Biochemist: The target is the phosphoglycerate mutase GpmB from Calidithermus: MAPRFLYLIRHGQYETANAPDERGGGLTELGKLQAQHTAERLRWLEVRCIHHSSLRRASQTARILARGFPGVPLRPSRLLWETIPVIPPGYEAQFGDRVPEGAEEQAAQAFERYFKPAREPRLELIVAHGNLIRYFVCRALGLPPEAWLRMEMHHCGISQVVVLPDGRPHLIAHNDTGHLPYAIQTLS

The starting design is a 65-residue minibinder: MKIVRIINLDNLEDYQDVILDTEADLKAFMKSLSIRDPDDPDPRDRLIIVFDEDGNIIDVEVQLK

A model of the two together, with the target as the first chain:
């Protein structure tokens, strides 16, 4: 087995009003600019695959990134859709009826799917969402999964995890925004 | 507008739609989708159907692992 490097990227800023369908709204012009800065930041990496949520905002972000990686496969996945992966204690009233059926199982299955060692050293991008990426970071660190709400994740922020050959994940960085000018950094 | 439906051949209820707004986006997406990756952590045989905005099928491909 060999290490698998994962770059976890939150989609760019997007239109939250008047979503045209269940796939949600697309990127704003600011969101597209955020994704372009992210593509430039990642240009030197030997990316082997881009996995992404099939929600519109993540699909559009992934396609902007893919322009910098000709010949790299794209892999949409419903497992990477945004969810509320676990309700932290004391937040039941805030989230209780907003949690989709099977949300915790979806998030757990996504982690098990992607956070495993490789046959040869490889680096992959995962374009997903704020809640899910923070949950992945909690799982990677062995933290209680409900700690996800205690972290932040900017639009097009980058978190990096390496899965070692023995299957142990190590967090390299969380919510790196060094590629984004301050004026375009957004959380919502 | 085009819709690309990607269906897991092991479970036909396991599918997802990606919406492409331009012909250029569709062409680029289909090219990248068709590239094989033997160490993909999600290896599946897939049926890929392209619909126009009226729901007509305009392309069908099979992607074997």
């Amino acid at each position: 087995m060999a290490p698998r490097f994962l770059y976890l990227i939150r989609h760019g800023q997007y239109e939250t009003a008047n979503a045209p369908d269940e796939r949600g709204g697309g990127l704003t012009e600011l969101g597209k600019l955020q994704a372009q800065h992210t593509a430039e930041r990642l240009r030197w990496l030997e990316v082997r695959c881009i996995h992404h949520s099939s929600l519109r905002r993540a699909s559009q972000t992934a396609r902007i990134l893919a322009r910098g990686f000709p010949g790299v496969p794209l892999r949409p996945s419903r497992l990477l859709w945004e969810t509320i992966p676990v309700i932290p204690p004391g937040y039941e009233a805030q989230f209780g009826d907003r949690v989709p059926e099977g949300a915790e199982e979806q998030a757990a299955q996504a982690f098990e799917r992607y956070f495993k060692p490789a046959r040869e050293p490889r680096l992959e991008l995962i374009v997903a969402h704020g809640n899910l990426i923070r949950y992945f970071v909690c799982r990677a660190l062995g933290l209680p999964p409900e700690a996800w709400l205690r972290m932040e994740m900017h639009h097009c922020g980058i978190s990096q995890v390496v899965v070692l050959p023995d299957g142990r994940p190590h967090l390299i960085a969380h919510n790196d925004t060094g590629h984004l000018p301050y004026a375009i950094q957004t959380l919502s | 507008m085009k819709i690309v439906r990607i269906i897991n051949l092991d479970n036909l209820e396991d599918y997802q739609d990606v919406i492409l707004d331009t012909e250029a986006d569709l062409k680029a997406f289909m090219k990248s989708l068709s590239i094989r990756d033997p160490d993909d952590p999600d290896p599946r045989d897939r049926l890929i159907i392209v619909f126009d905005e009226d729901g007509n099928i305009i392309d069908v491909e099979v992607q074997l692992k």

Where does it sit?

Structural biologist: On an arginine-rich face. The binder's second strand and helix lie by target Arg23, Arg63 and Leu74 to Arg78, and an acidic loop reaches toward Arg113 and Arg122. Every structure and binding effect here is computed, not measured.

Biochemist: The first trial changes binder aspartate 37 to glutamate. Does that undermine the parent sequence, our best so far?

Structural biologist: Yes, in the prediction it does. Loop residue Asp37 forms a salt bridge with target Arg122, and the variant has no reliable pose. The charge is unchanged, so length may matter here.

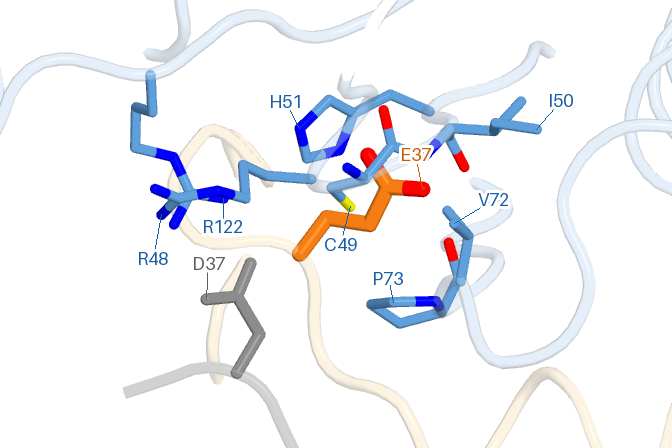
Aspartate 37 to glutamate, overlaid on the parent's pose near Arg122, with the old side chain gray, the new one orange and target residues blue. Throughout, dashed lines are the polar contacts of just the one model drawn; the text goes by what most predictions agree on, which may be fewer bonds.

Biochemist: Is aspartate 25 to glutamate expected to be worse at binding than the parent?

Structural biologist: No, it is predicted to be about equivalent, so the parent stays. Asp25, in the helix, only grazes target Arg63 and Arg67, and glutamate makes no lasting contact.

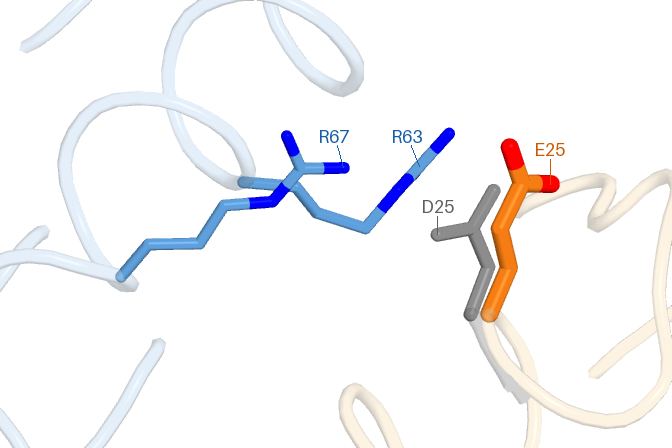
Aspartate 25 to glutamate, with target Arg63 and Arg67.

Biochemist: Is phenylalanine 29 to asparagine predicted to bind more weakly or more strongly?

Structural biologist: More weakly, by the prediction. From the helix, Phe29 rests against target Arg63, Leu74 and Pro76. A small amide probably cannot cover that patch, and no dependable pose emerges.

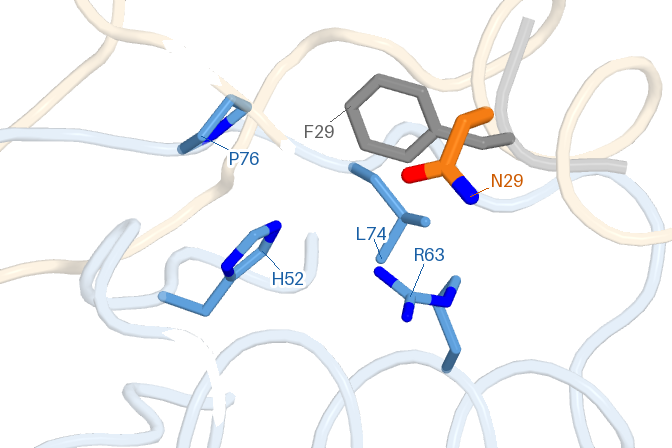
Phenylalanine 29 to asparagine, overlaid on the parent's pose by target Arg63, Leu74 and Pro76.

Biochemist: What affinity change is expected from leucine 20 to alanine with phenylalanine 29 to glutamine?

Structural biologist: None to speak of, and neither is kept. Ala20, in the second strand, loses leucine's contact with target Arg63, which Gln29 only brushes. However, Arg63 gains a salt bridge to binder Asp25 and a hydrogen bond to the Ile19 backbone. These may compensate, so the ring is not indispensable in every setting.

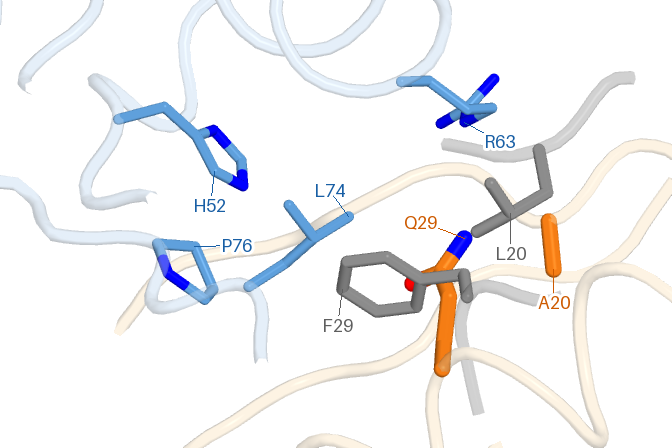
Leucine 20 to alanine and phenylalanine 29 to glutamine, with target Arg63, Leu74 and Pro76.

Biochemist: How do you rate aspartate 25 to glutamate with serine 32 to alanine: positive, negative or null?

Structural biologist: Positive, most likely, and this becomes the parent. Glu25 still has no stable partner, while Ala32 retains serine's packing and backbone hydrogen bond with target Leu74. Since Glu25 alone is neutral, alanine is the likelier cause, perhaps because it favors the helix and suits a nonpolar neighbor.

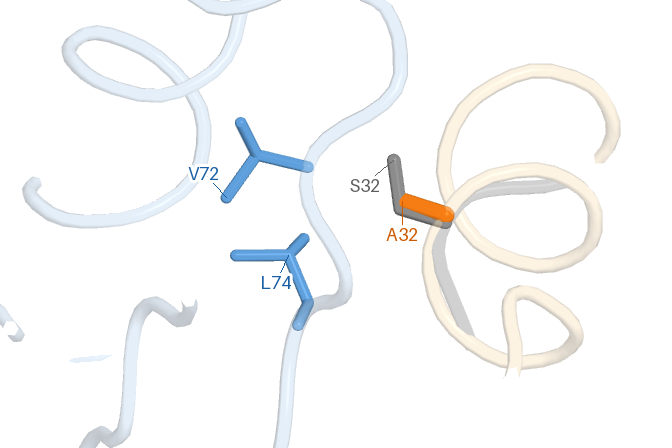
Serine 32 to alanine, with target Val72 and Leu74.

Biochemist: Would leucine 20 to isoleucine be preferred over that parent?

Structural biologist: Yes, it is predicted to bind better and is carried forward. Both side chains lie against target Arg63, and binder Leu33 now touches target Pro76. Beta-branched residues suit strands, so isoleucine may steady this one.

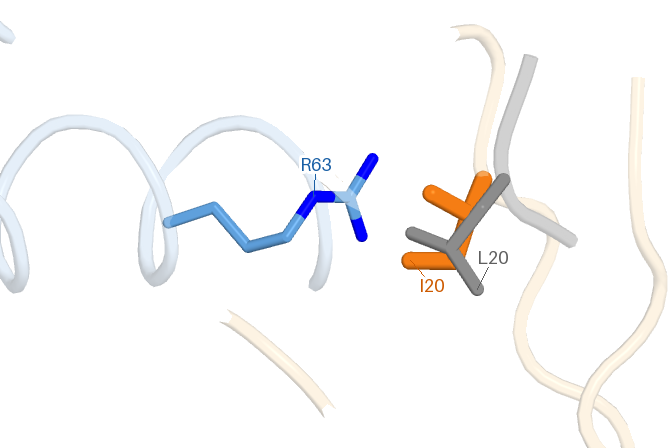
Leucine 20 to isoleucine, with target Arg63.

Biochemist: Does aspartate 39 to glutamate with aspartate 40 to tyrosine undermine what the parent does well?

Structural biologist: Yes, severely, by the prediction. In the loop, residue 39 trades its salt bridge with target Arg119 for one with Arg4. Residue 40 gives up its bridge to Arg75, and the tyrosine settles against His51, Tyr114, Lys116 and Glu124. Binder Pro41 loses its hold on His51, Arg113 and Tyr114, so the ring may displace it, though neither replacement can be blamed alone.

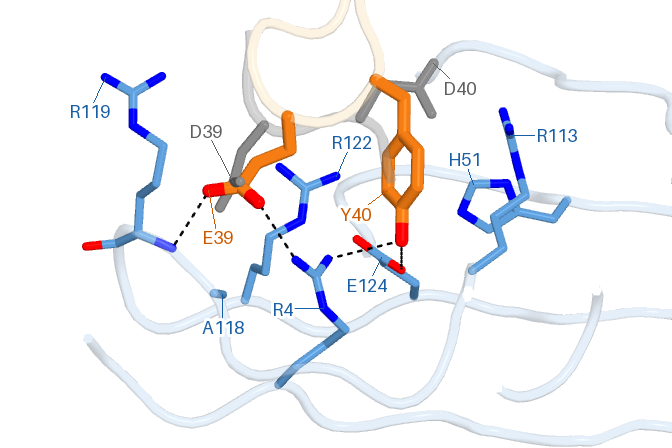
Aspartate 39 to glutamate and aspartate 40 to tyrosine, with target Arg4, His51, Arg119 and Glu124.

Biochemist: Is phenylalanine 29 to glutamate predicted to be a worse binder than the parent?

Structural biologist: Yes, far worse in the model. Glu29 forms a salt bridge with target Arg63 but abandons Leu74 and Pro76, and binder Ile20 loses Arg63. The charge pair apparently cannot repay the lost packing.

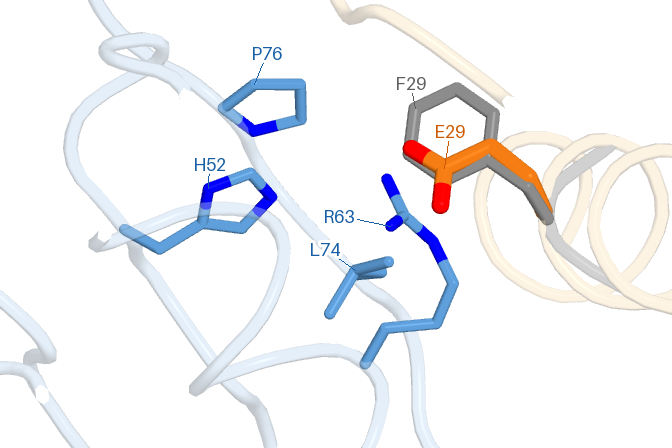
Phenylalanine 29 to glutamate, with target Arg63, Leu74 and Pro76.

Biochemist: Is the predicted binding weaker or stronger for aspartate 40 to alanine?

Structural biologist: Much weaker in the model, with no trustworthy pose. Alanine cannot make the salt bridge to target Arg75. The Tyr40 variant also lacks it, which suggests that this pairing anchors the loop.

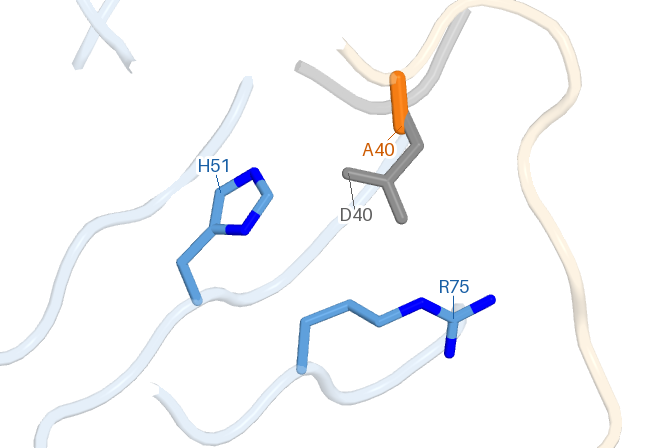
Aspartate 40 to alanine, overlaid on the parent's pose by target His51 and Arg75.

Biochemist: What is the expected affinity change for aspartate 37 to asparagine with proline 41 to leucine?

Structural biologist: A large decrease, and the pose becomes uncertain. Asparagine removes the charge that pairs with target Arg122. Leucine replaces a rigid loop residue that nestles against His51, Arg113 and Tyr114 and whose backbone hydrogen-bonds to Lys116. Either could be responsible.

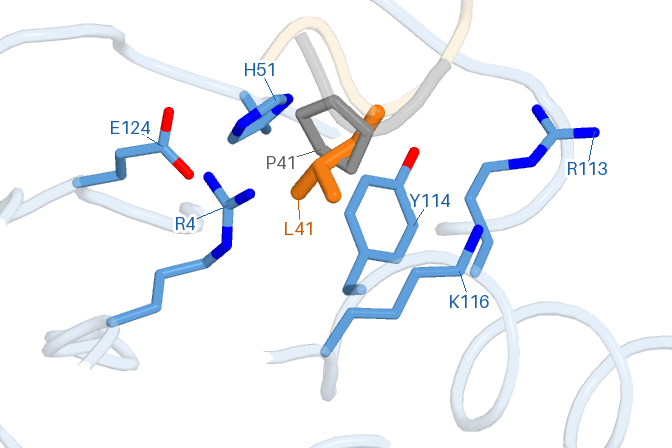
Proline 41 to leucine, with target His51, Arg113, Tyr114 and Lys116.

Biochemist: Is phenylalanine 29 to proline positive, negative or null for predicted affinity?

Structural biologist: Strongly negative, most likely. The model cannot place this variant reliably. Proline removes the ring from target Arg63, Leu74 and Pro76, and may also distort the helix.

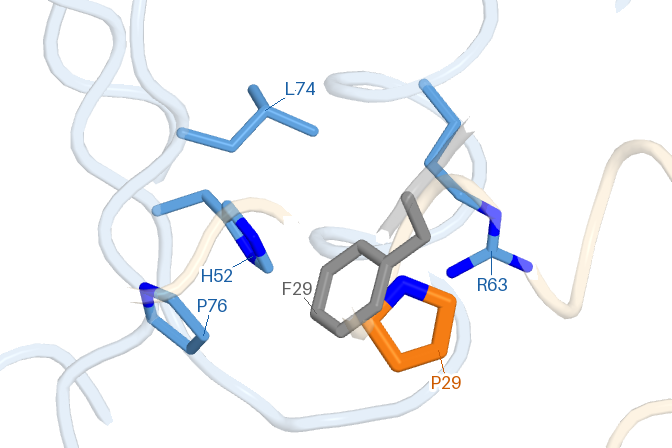
Phenylalanine 29 to proline, overlaid on the parent's pose by target Arg63, Leu74 and Pro76.

Biochemist: Would you prefer phenylalanine 29 to leucine with aspartate 42 to glutamate over the parent?

Structural biologist: No, the parent is predicted to bind far better, and the variant has no clear pose. Leucine offers the Leu74 and Pro76 patch less surface, while glutamate lengthens the loop residue that pairs with target Arg113. Both look conservative, and their effects cannot be separated.

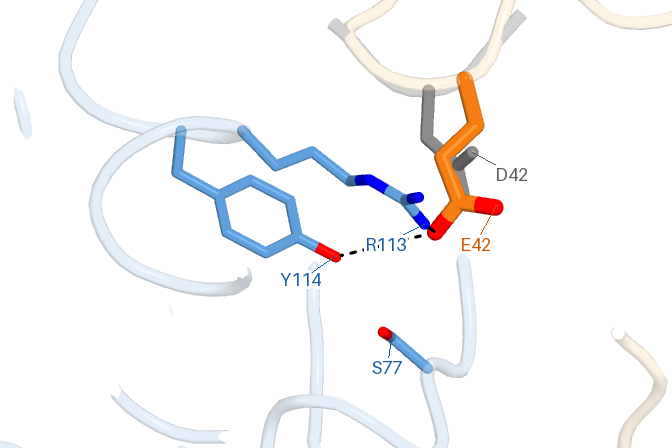
Aspartate 42 to glutamate, with target Arg113 and Tyr114.

Biochemist: Does isoleucine 19 to arginine with leucine 33 to isoleucine undermine the parent's modelled binding?

Structural biologist: Yes, heavily, in the prediction, leaving no credible pose. Strand residue Ile19 lies against target Arg23 and Arg56, where another arginine may be repelled. Leu33 touches Pro76 and bonds to Arg75 through its backbone, and isoleucine may suit its helix less well. Either or both could contribute.

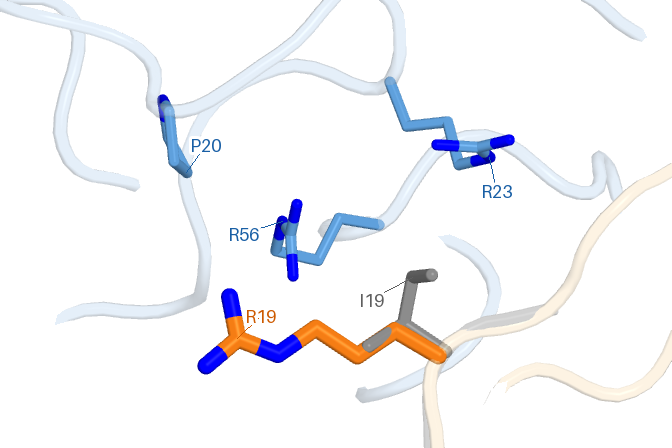
Isoleucine 19 to arginine, overlaid on the parent's pose by target Arg23 and Arg56.

Biochemist: Is glutamine 16 to aspartate worse at engaging the target?

Structural biologist: No, it is predicted to be better and becomes the parent. This second-strand residue keeps its hydrogen bonds to target Ser54 and the Arg78 backbone, loses those to the Pro76 and Ser77 backbones, and now leans on Arg78 instead of Pro76. Negative charge plausibly suits this basic surface, although no salt bridge appears.

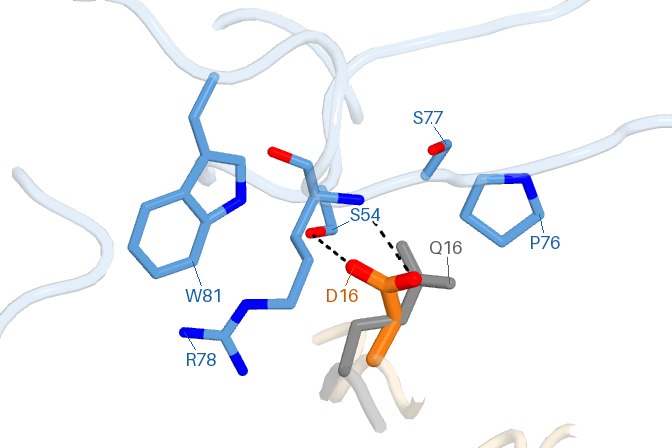
Glutamine 16 to aspartate, with target Ser54, Pro76, Ser77 and Arg78.

Biochemist: Is alanine 24 to glutamine expected to bind more weakly or more strongly?

Structural biologist: Probably neither, so it is not adopted. This helix position makes no persistent target contact with either side chain. Binder Glu25 gains a salt bridge to target Arg63, with no evident benefit.

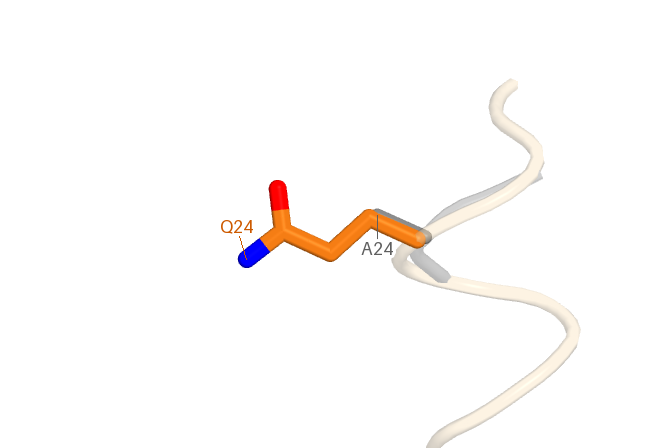
Alanine 24 to glutamine, with no target residue close enough to draw.

Biochemist: Which design is best overall?

Structural biologist: The one carrying Asp16, Ile20, Glu25 and Ala32, which has a confidently modelled interface and is predicted to bind far better than the start: MKIVRIINLDNLEDYDDVIIDTEAELKAFMKALSIRDPDDPDPRDRLIIVFDEDGNIIDVEVQLK

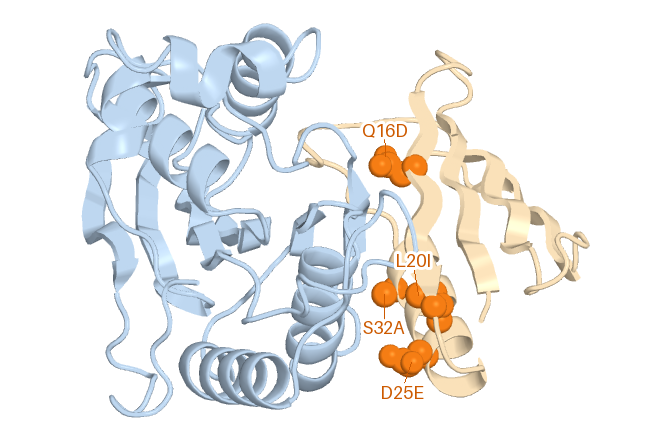
The final complex, with the target pale blue, the binder pale orange and side chains that differ from the start as orange spheres.

Biochemist: So what does this target want from a binder?

Structural biologist: The predictions favor nonpolar packing together with well-placed short acids. Binder Phe29 covers target Arg63, Leu74 and Pro76, supported by isoleucine at 20 and alanine at 32. Aspartate is favored at 16 beside Ser54 and Arg78, at 37 for Arg122 and at 40 for Arg75. Ile19, Leu33, Asp39, Pro41 and Asp42 also seem worth keeping, though each is changed only in a pair. Positions 24 and 25 tolerate the replacements tried.

The predictions argue against lengthening Asp37, removing the charge at 40, or putting asparagine, glutamate or proline at 29, and less certainly against adding positive charge among the target's arginines. Even on so basic a surface, a new salt bridge may not make up for lost packing.